# Editing a minibinder against a Sphingobacterium transcriptional repressor

The target, a transcriptional repressor from Sphingobacterium: MKKQKQADHQHTGAVAGLLSQLQSYCVARRMKYSEKRLMVAIKLAEIDRKIEAEELWILLKKDGYPISIASVYLNLGVLVDAGICISERITQRQALYCVRAIA

The starting binder, 87 residues long: QKKISKKEARERFEKKIDKVASKLPPEYREEFYEDFYEFMDQIIGDFEGDYVDEDDFRLFARTLNELIDYRARRIRKRIKRRRRKKQ

Predicted structure:
Amino acid sequence: MKKQKQADHQHTGAVAGLLSQLQSYCVARRMKYSEKRLMVAIKLAEIDRKIEAEELWILLKKDGYPISIASVYLNLGVLVDAGICISERITQRQALYCVRAIA
Amino acid sequence: QKKISKKEARERFEKKIDKVASKLPPEYREEFYEDFYEFMDQIIGDFEGDYVDEDDFRLFARTLNELIDYRARRIRKRIKRRRRKKQ
């Protein structure tokens, strides 16, 4: 059940800390709880690589999460402002996103 | 500390969206507006209060610009694809 998932589950401990940090930031900014924001953060941490917003959106939809591209962009913006996600501008029109503590 | 109402912020963003939409062929404008409505619904639903401080406005404006760029590129790509199919 959990051998490969336990390796992925070790990321769950780091993910829990990341989600706690995100929640503290959002409360300080008067943002309501958002499951969509958590789903974006969790998926980014699971991917463990730099990714475009559109690709993240497609992967979330493949997992069966009902989310719009607008929601993905807004929540990525929140994650960047919270210092959880890094945005790297590759070109004038293309940015990549990843969790700050990817090691 | 400067604040504006969510209503005023919505109106400012609507002006920007309308300006971009007017440059698209009419048959693609509804698709373009759909993302904007979802964006505004999240601003209203996910953030507390009726006012937007400077940090929130900056986040919303930056995110809106990214969404505008994304949707406009997708629409232009579909227009080119349909033109190749007809030829």
């Amino acid at each position: 059940m959990k051998k490969q998932k336990q390796a992925d589950h070790q990321h769950t401990g780091a993910v829990a800390g990341l989600l706690s940090q995100l929640q503290s930031y959002c409360v300080a900014r008067r943002m309501k709880y958002s499951e969509k924001r958590l789903m974006v953060a969790i998926k980014l941490a699971e991917i463990d690589r730099k990714i475009e917003a559109e690709e993240l959106w497609i992967l979330l939809k493949k997992d069966g999460y009902p989310i719009s591209i607008a929601s993905v962009y807004l929540n990525l913006g929140v994650l960047v402002d919270a210092g959880i996600c890094i945005s790297e501008r590759i070109t004038q029109r293309q940015a990549l996103y990843c969790v700050r503590a990817i090691a | 500390q400067k604040k504006i109402s969510k209503k005023e912020a919505r109106e400012r963003f609507e002006k920007k969206i309308d300006k971009v939409a007017s440059k698209l062929p009419p048959e693609y404008r509804e698709e373009f507006y759909e993302d904007f409505y979802e964006f505004m619904d999240q601003i209203i639903g996910d953030f507390e209060g009726d006012y937007v401080d400077e940090d929130d406005f900056r986040l919303f404006a930056r995110t809106l610009n990214e969404l505008i760029d994304y949707r406009a590129r997708r629409i232009r790509k579909r227009i080119k694809r349909r033109r190749r199919k007809k030829q």

The site centers on a largely nonpolar helical patch of the target: Ile69, Ala70, Tyr73, Leu74, Gly77 and Val78. Around it lie the target's basic Arg29–Lys32 stretch, polar Ser68, Ser71 and Asn75, and charged Glu54, Asp81 and Arg89. The binder covers this surface with helix 2, helix 3 and the loop between them.

All structures and edit effects here are inferred from computer predictions, and none is measured. Each trial modifies the best design so far, called the template. Residues belong to the binder unless marked as the target's.

## Helices 2 and 3 and the connecting loop

Trial 1 combines D46E, R62H and Y70L, and computed binding goes down sharply. In the template, Asp46 hydrogen-bonds backbone to backbone with target Lys32, and Arg62 pairs with target Asp81. Tyr70 hydrogen-bonds to target Glu54 while resting on target Ile69 and Tyr73. Leucine cannot supply that hydrogen bond, but the variant has no reliable placement, so the cause stays open.

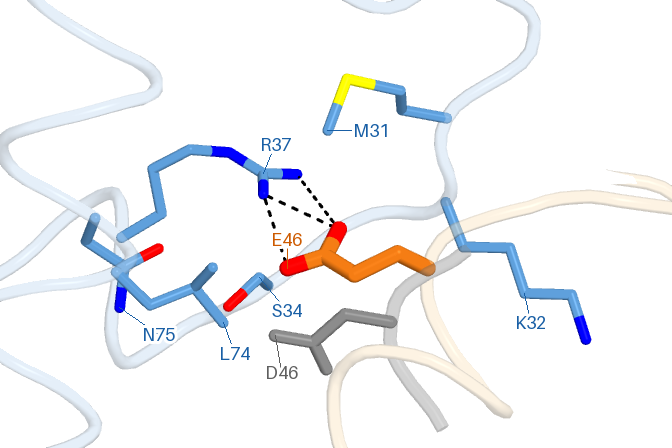
D46E near target Lys32, Ser34 and Arg37, with the old side chain gray, the new one orange and target residues blue. Here and below, any dashes link polar atoms that lie close in one sampled model; the text goes by what most predictions agree on, which may be fewer bonds.

Trial 2, with E38K, E48D and L59I, gives a far poorer predicted binder. Beforehand, Glu38 hydrogen-bonds to target Ser68, loop residue Glu48 lies along target Arg30 and Lys32, and Leu59 covers target Gly77 and Val78. The model cannot settle how this variant docks, leaving charge reversal, shortening and altered branching all as possible causes.

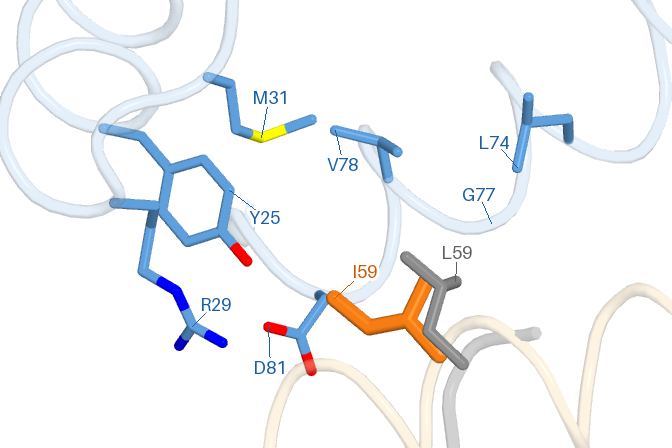
L59I beside target Gly77, Val78 and Asp81.

Trial 3 makes Q42V, D55R and L67V, and computed binding is about unchanged. Val42 keeps contact with target Leu74 but loses glutamine's hydrogen bond to target Ser71, and Arg55 brings a like charge against target Arg29. Val67 touches target Tyr73 as well as Ala70. Gains and losses may cancel, and the template stays.

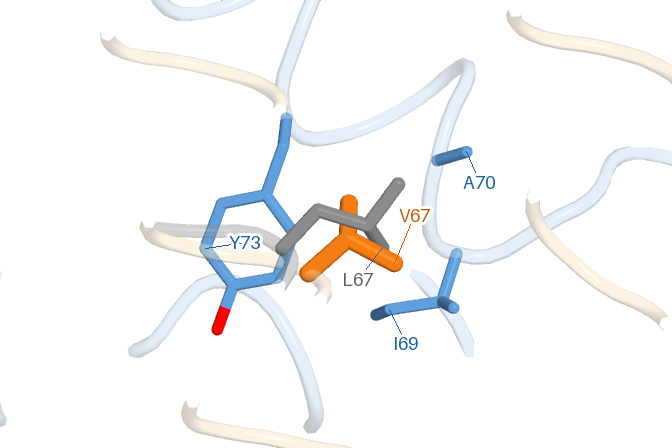
L67V with target Ile69, Ala70 and Tyr73.

Trial 4 pairs F47H with E66D and is predicted to bind far better. In the loop, His47 rests on target Met31 as phenylalanine did. On helix 3, Asp66 keeps glutamate's contact with target Tyr73 and its salt bridge to target Arg89.

Elsewhere, Phe39 reaches target Leu74 and Gln42 bonds to target Asn75, while Arg62 and Thr63 lose contacts. The smaller side chains may let the helices settle differently, but the contacts do not explain so large a gain, and neither edit is isolated. Both enter the template.

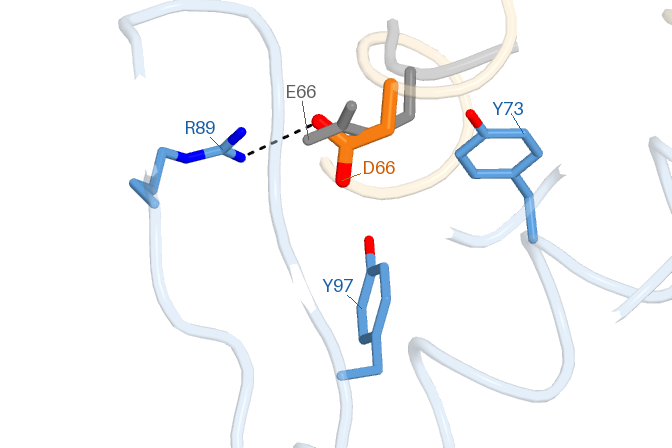
E66D with target Tyr73, Arg89 and Tyr97.

## Helix 2 and the target's polar patch

Trial 5, Q42E with G49D, is computed to be unfavorable. Glu42 preserves the hydrogen bonds to target Ser71 and Asn75, and Asp49 adds a salt bridge to target Arg30 where glycine had no steady contact. These contacts do not explain the decline. Possibly the loop needs glycine's backbone freedom.

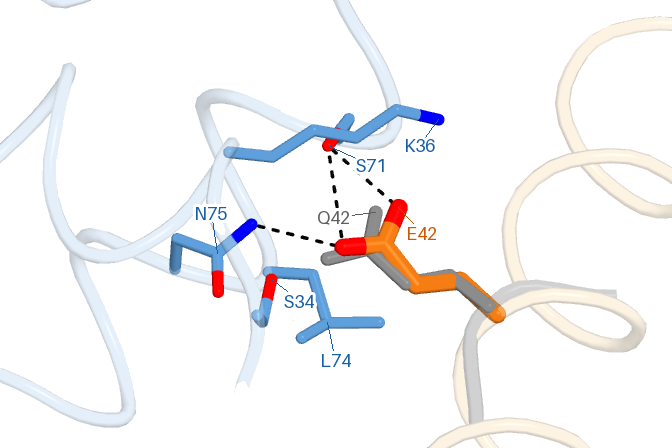
Q42E among target Lys36, Ser71, Leu74 and Asn75.

Trial 6 introduces Q42Y, D56S and L59A, and the design is much less likely to bind, by the model. Tyr42 leaves target Ser71 and Asn75 for target Met31 and Ser34. Ser56 loses the salt bridge to target Arg29, and Ala59 no longer covers target Gly77 and Val78. The binder shifts, breaking Asp46's backbone bond. Added bulk on one helix and lost bulk on the other may together unseat it.

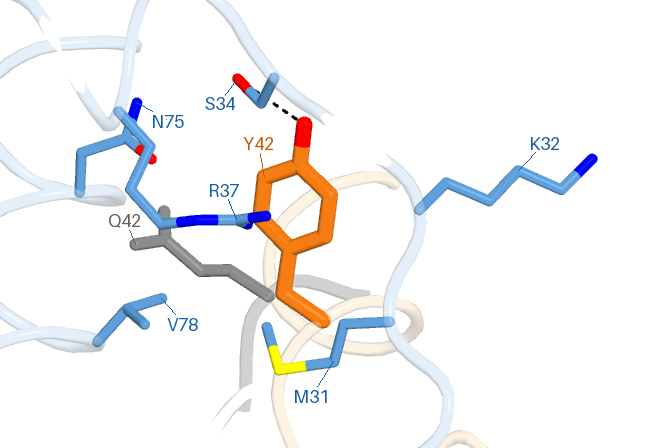
Q42Y near target Met31, Ser34 and Asn75, with the old binder laid onto the new pose.

With E38D, Q42E and G45E in trial 7, computed binding goes up. Asp38 still touches target Ser68 but drops the hydrogen bond, and Glu42 keeps its bonds to target Ser71 and Asn75. Glu45 makes a backbone hydrogen bond to target Lys32, which glycine only grazed. Glu48 gains backbone pairing with target Arg30, and Arg62 recovers its salt bridge to target Asp81.

Extra negative charge plausibly suits the nearby target Lys32 and Lys36. Since Q42E also appears in the unfavorable trial 5, it cannot be credited alone. All three edits are carried forward.

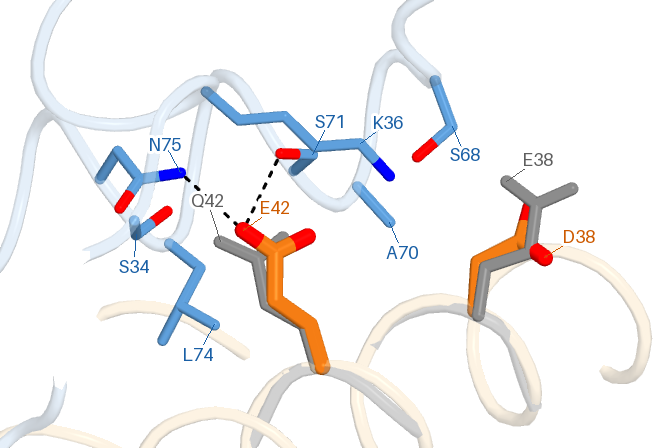
Q42E and E38D with target Lys36, Ser68, Ser71 and Asn75.

## Around the loop and the target's basic edge

Trial 8 applies M40L, G49D and D56V and is predicted to bind worse. Position 40 has no steady target contact either way. Asp49 again pairs with target Arg30, while Val56 touches target Arg29 without aspartate's salt bridge. The new charge pair apparently does not make up for the other changes.

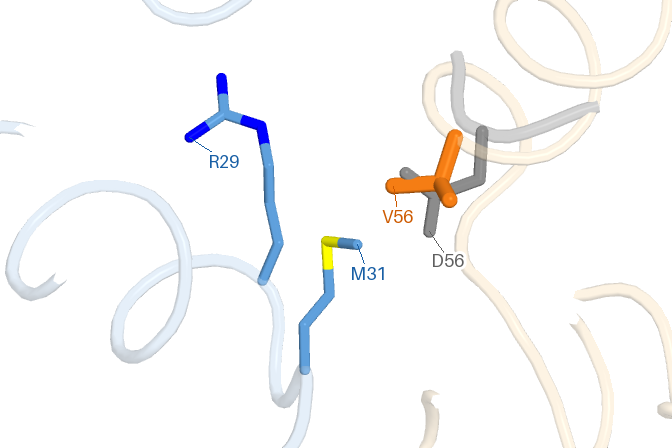
D56V beside target Arg29 and Met31.

Trial 9, D46S plus D55E, sends computed binding far down. At the end of helix 2, Ser46 keeps the backbone bond to target Lys32 but loses aspartate's hydrogen bond to target Ser34. Glu48 also lets go of target Arg30. Position 55 only brushes target Arg29 before and after, making D46S the likelier cause.

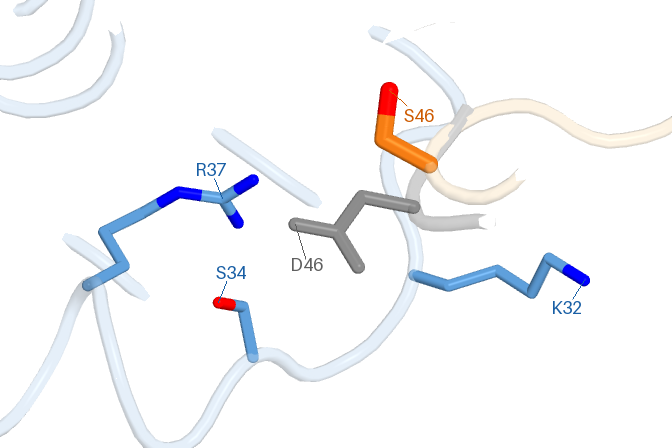
D46S with target Lys32, Ser34 and Arg37.

Trial 10 combines D35H, D46S and R73S, which is computed to be strongly unfavorable. Position 35 stays at the fringe near target Ala70, and Ser46 again lacks the bond to target Ser34. On helix 3, Ser73 gives up arginine's hydrogen bond to the backbone of target Arg93 and its contact with target Gln94. Both serines may simply be too short.

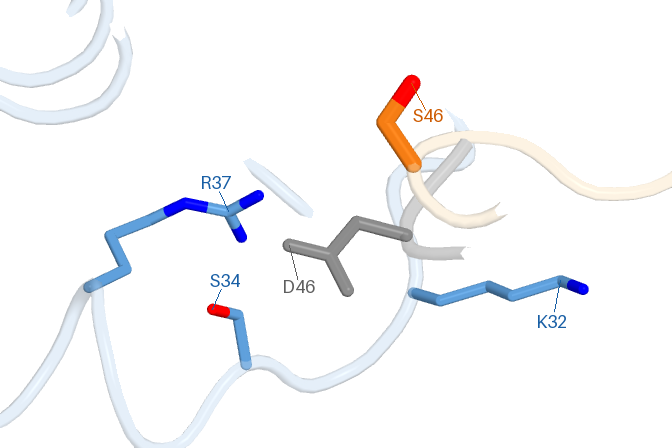
D46S facing target Lys32, Ser34 and Arg37.

In trial 11, D46S, G49D and E54I yield a much poorer predicted binder. Binder position 54 stays off the interface, and Asp49 bridges to target Arg30. The bond to target Ser34 disappears again, as do the backbone bonds of Glu45 and Glu48. D46S is never tested alone, but its repeated large losses suggest that the carboxylate anchors this edge.

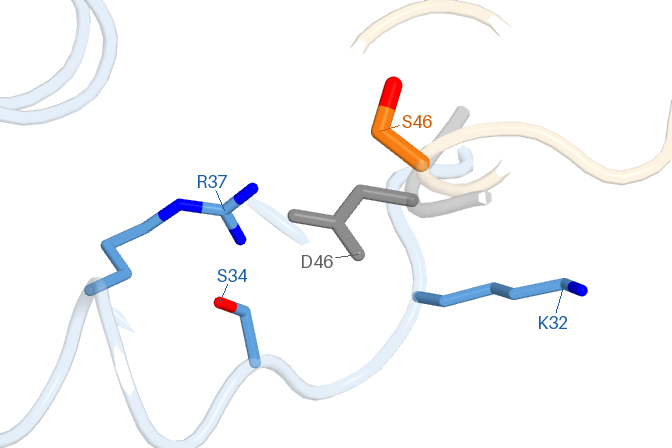
D46S shown against target Lys32, Ser34 and Arg37.

## The nonpolar center and its charged rim

Trial 12 makes E42L and R76I, and predicted binding falls steeply. Leu42 lies against target Ala70, Ser71 and Leu74 but cannot hydrogen-bond through its side chain, and neighboring Ile43 leaves target Leu74. Ile76 removes a like charge near target Arg93, which ought to help, though arginine may also support helix 3. Valine at 42 is tolerated in trial 3, on another template, so lost hydrogen bonds are probably not the whole explanation.

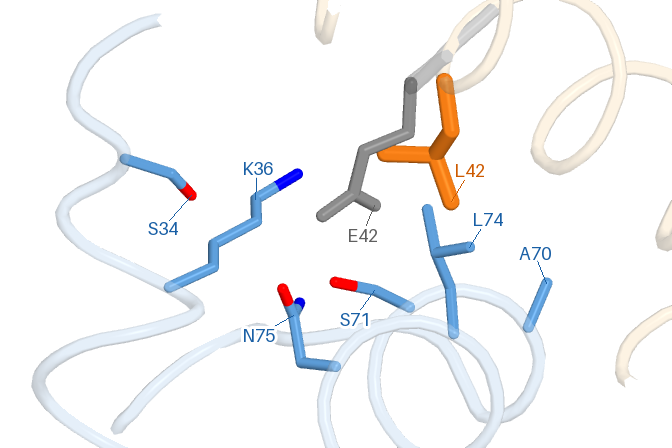
E42L among target Ala70, Ser71, Leu74 and Asn75.

Trial 13, with F39V and T63M, is far less likely to bind, by the model. Val39 still touches target Leu74 and adds target Ala70. Met63 keeps threonine's contacts with target Leu74 and Gly77 and extends to target Tyr73, while Leu67 loses target Ile69 and Tyr73. Methionine may crowd its neighbor, or valine may leave the ring's space unfilled.

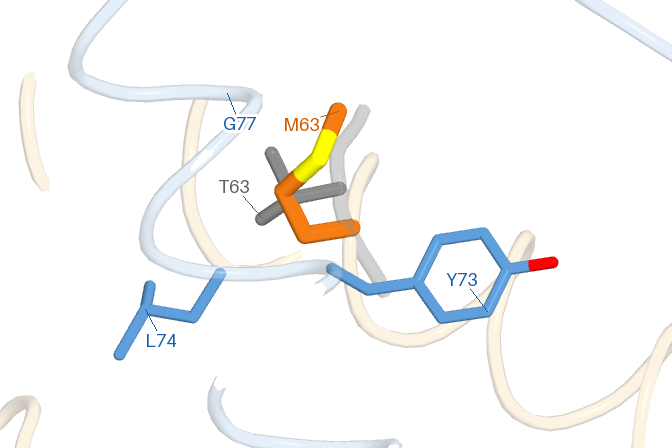
T63M over target Tyr73, Leu74 and Gly77.

For trial 14, D38E, D56E and L59Y lower computed binding. Glu38 restores the hydrogen bond to target Ser68, but Glu56 meets target Arg29 without a salt bridge, as Asp53 and Asp55 take over that pairing. Tyr59 moves off target Gly77 and Val78 toward target Val80, and Arg62 and Arg74 lose their salt bridges. The ring may be too large for leucine's seat.

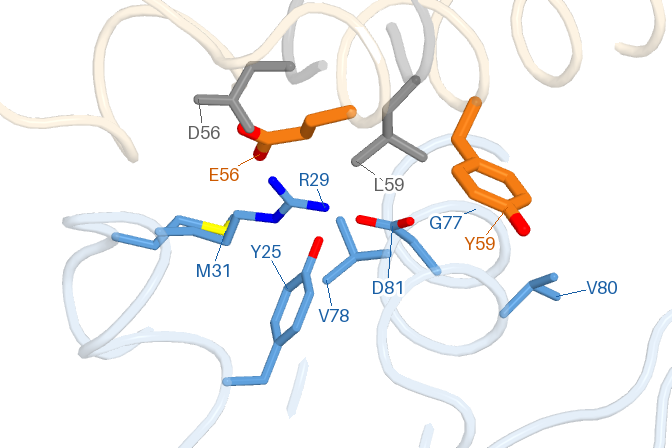
L59Y and D56E with target Arg29, Gly77, Val78, Val80 and Asp81.

Trial 15 pairs R71K with R74Y and is predicted to bind much worse. In the template, Arg71 only grazes target Ile69, whereas Arg74 forms a salt bridge with target Glu54. Neither replacement holds a steady contact. The lost charge pair is the likelier cause, although distant Glu48 also releases target Arg30.

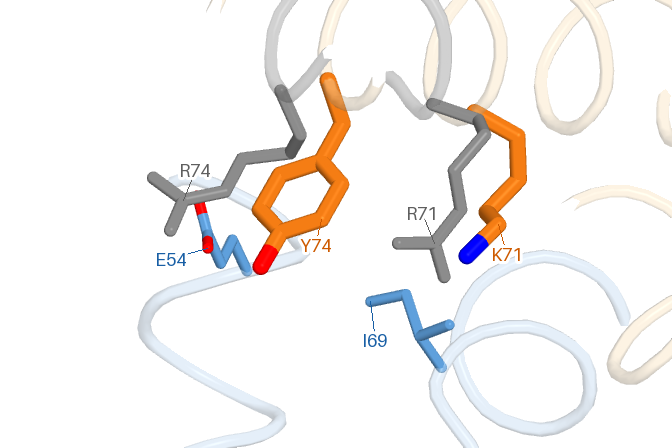
R74Y and R71K near target Glu54 and Ile69.

Trial 16 brings H47L, D50E and L59M, leaving computed binding roughly level. Leu47 stays on target Met31 but loses histidine's hydrogen bond to the backbone of target Arg29, and position 50 remains out of steady contact. Met59 covers target Gly77, Val78 and Asp81 as leucine does, suggesting that a flexible nonpolar chain fits here. The template is kept.

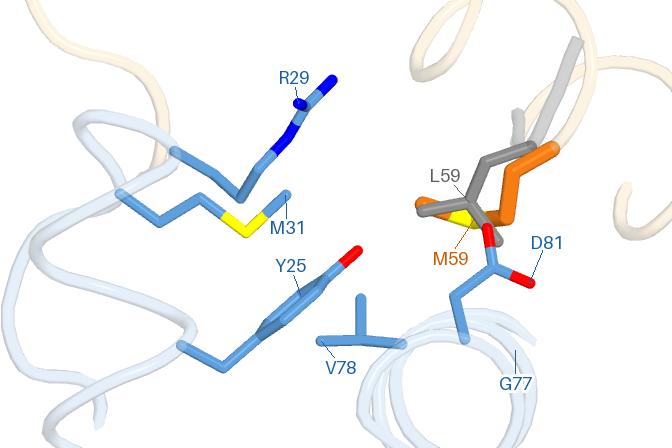
L59M beside target Gly77, Val78 and Asp81.

## The whole interface

The best design comes from trial 7. It carries E38D, Q42E, G45E, F47H and E66D and is predicted to bind far better than the start, with a confidently modelled interface.

Its sequence: QKKISKKEARERFEKKIDKVASKLPPEYREEFYEDFYDFMDEIIEDHEGDYVDEDDFRLFARTLNDLIDYRARRIRKRIKRRRRKKQ

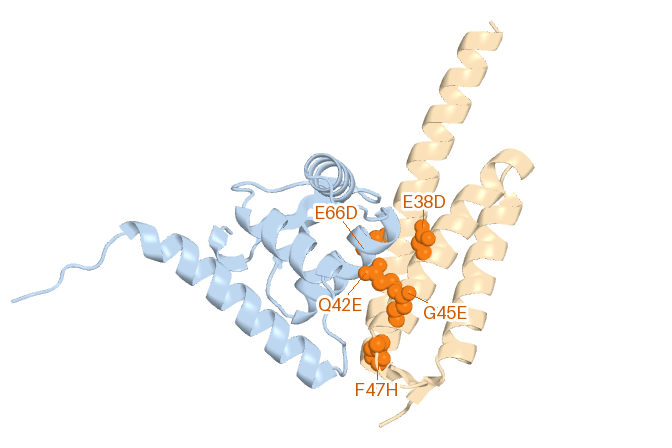
The final complex, with the target pale blue, the binder pale orange and side chains that differ from the start as orange spheres.

At the center, the predictions favor closely fitted, mostly nonpolar side chains. Phe39, Ile43, Phe60 and Thr63 surround target Leu74, Leu67 and Tyr70 cover target Ile69 and Tyr73, and leucine or methionine at 59 lies over target Gly77 and Val78.

Along the polar and basic edge, they favor acidic residues: Glu42 at target Ser71 and Asn75, Asp46 at target Ser34, and Asp56 at target Arg29. Positions 45, 46 and 48 add backbone bonds, with His47 on target Met31. The rest of the rim takes complementary charges, with Arg62, Asp66 and Arg74 facing target Asp81, Arg89 and Glu54, respectively.

Because the edits come in groups, the cautions are inferences. The predictions argue against serine at 46, aspartate in place of Gly49, alanine or tyrosine at 59, resizing 39 and 63 together, and giving up Asp56 or Arg74.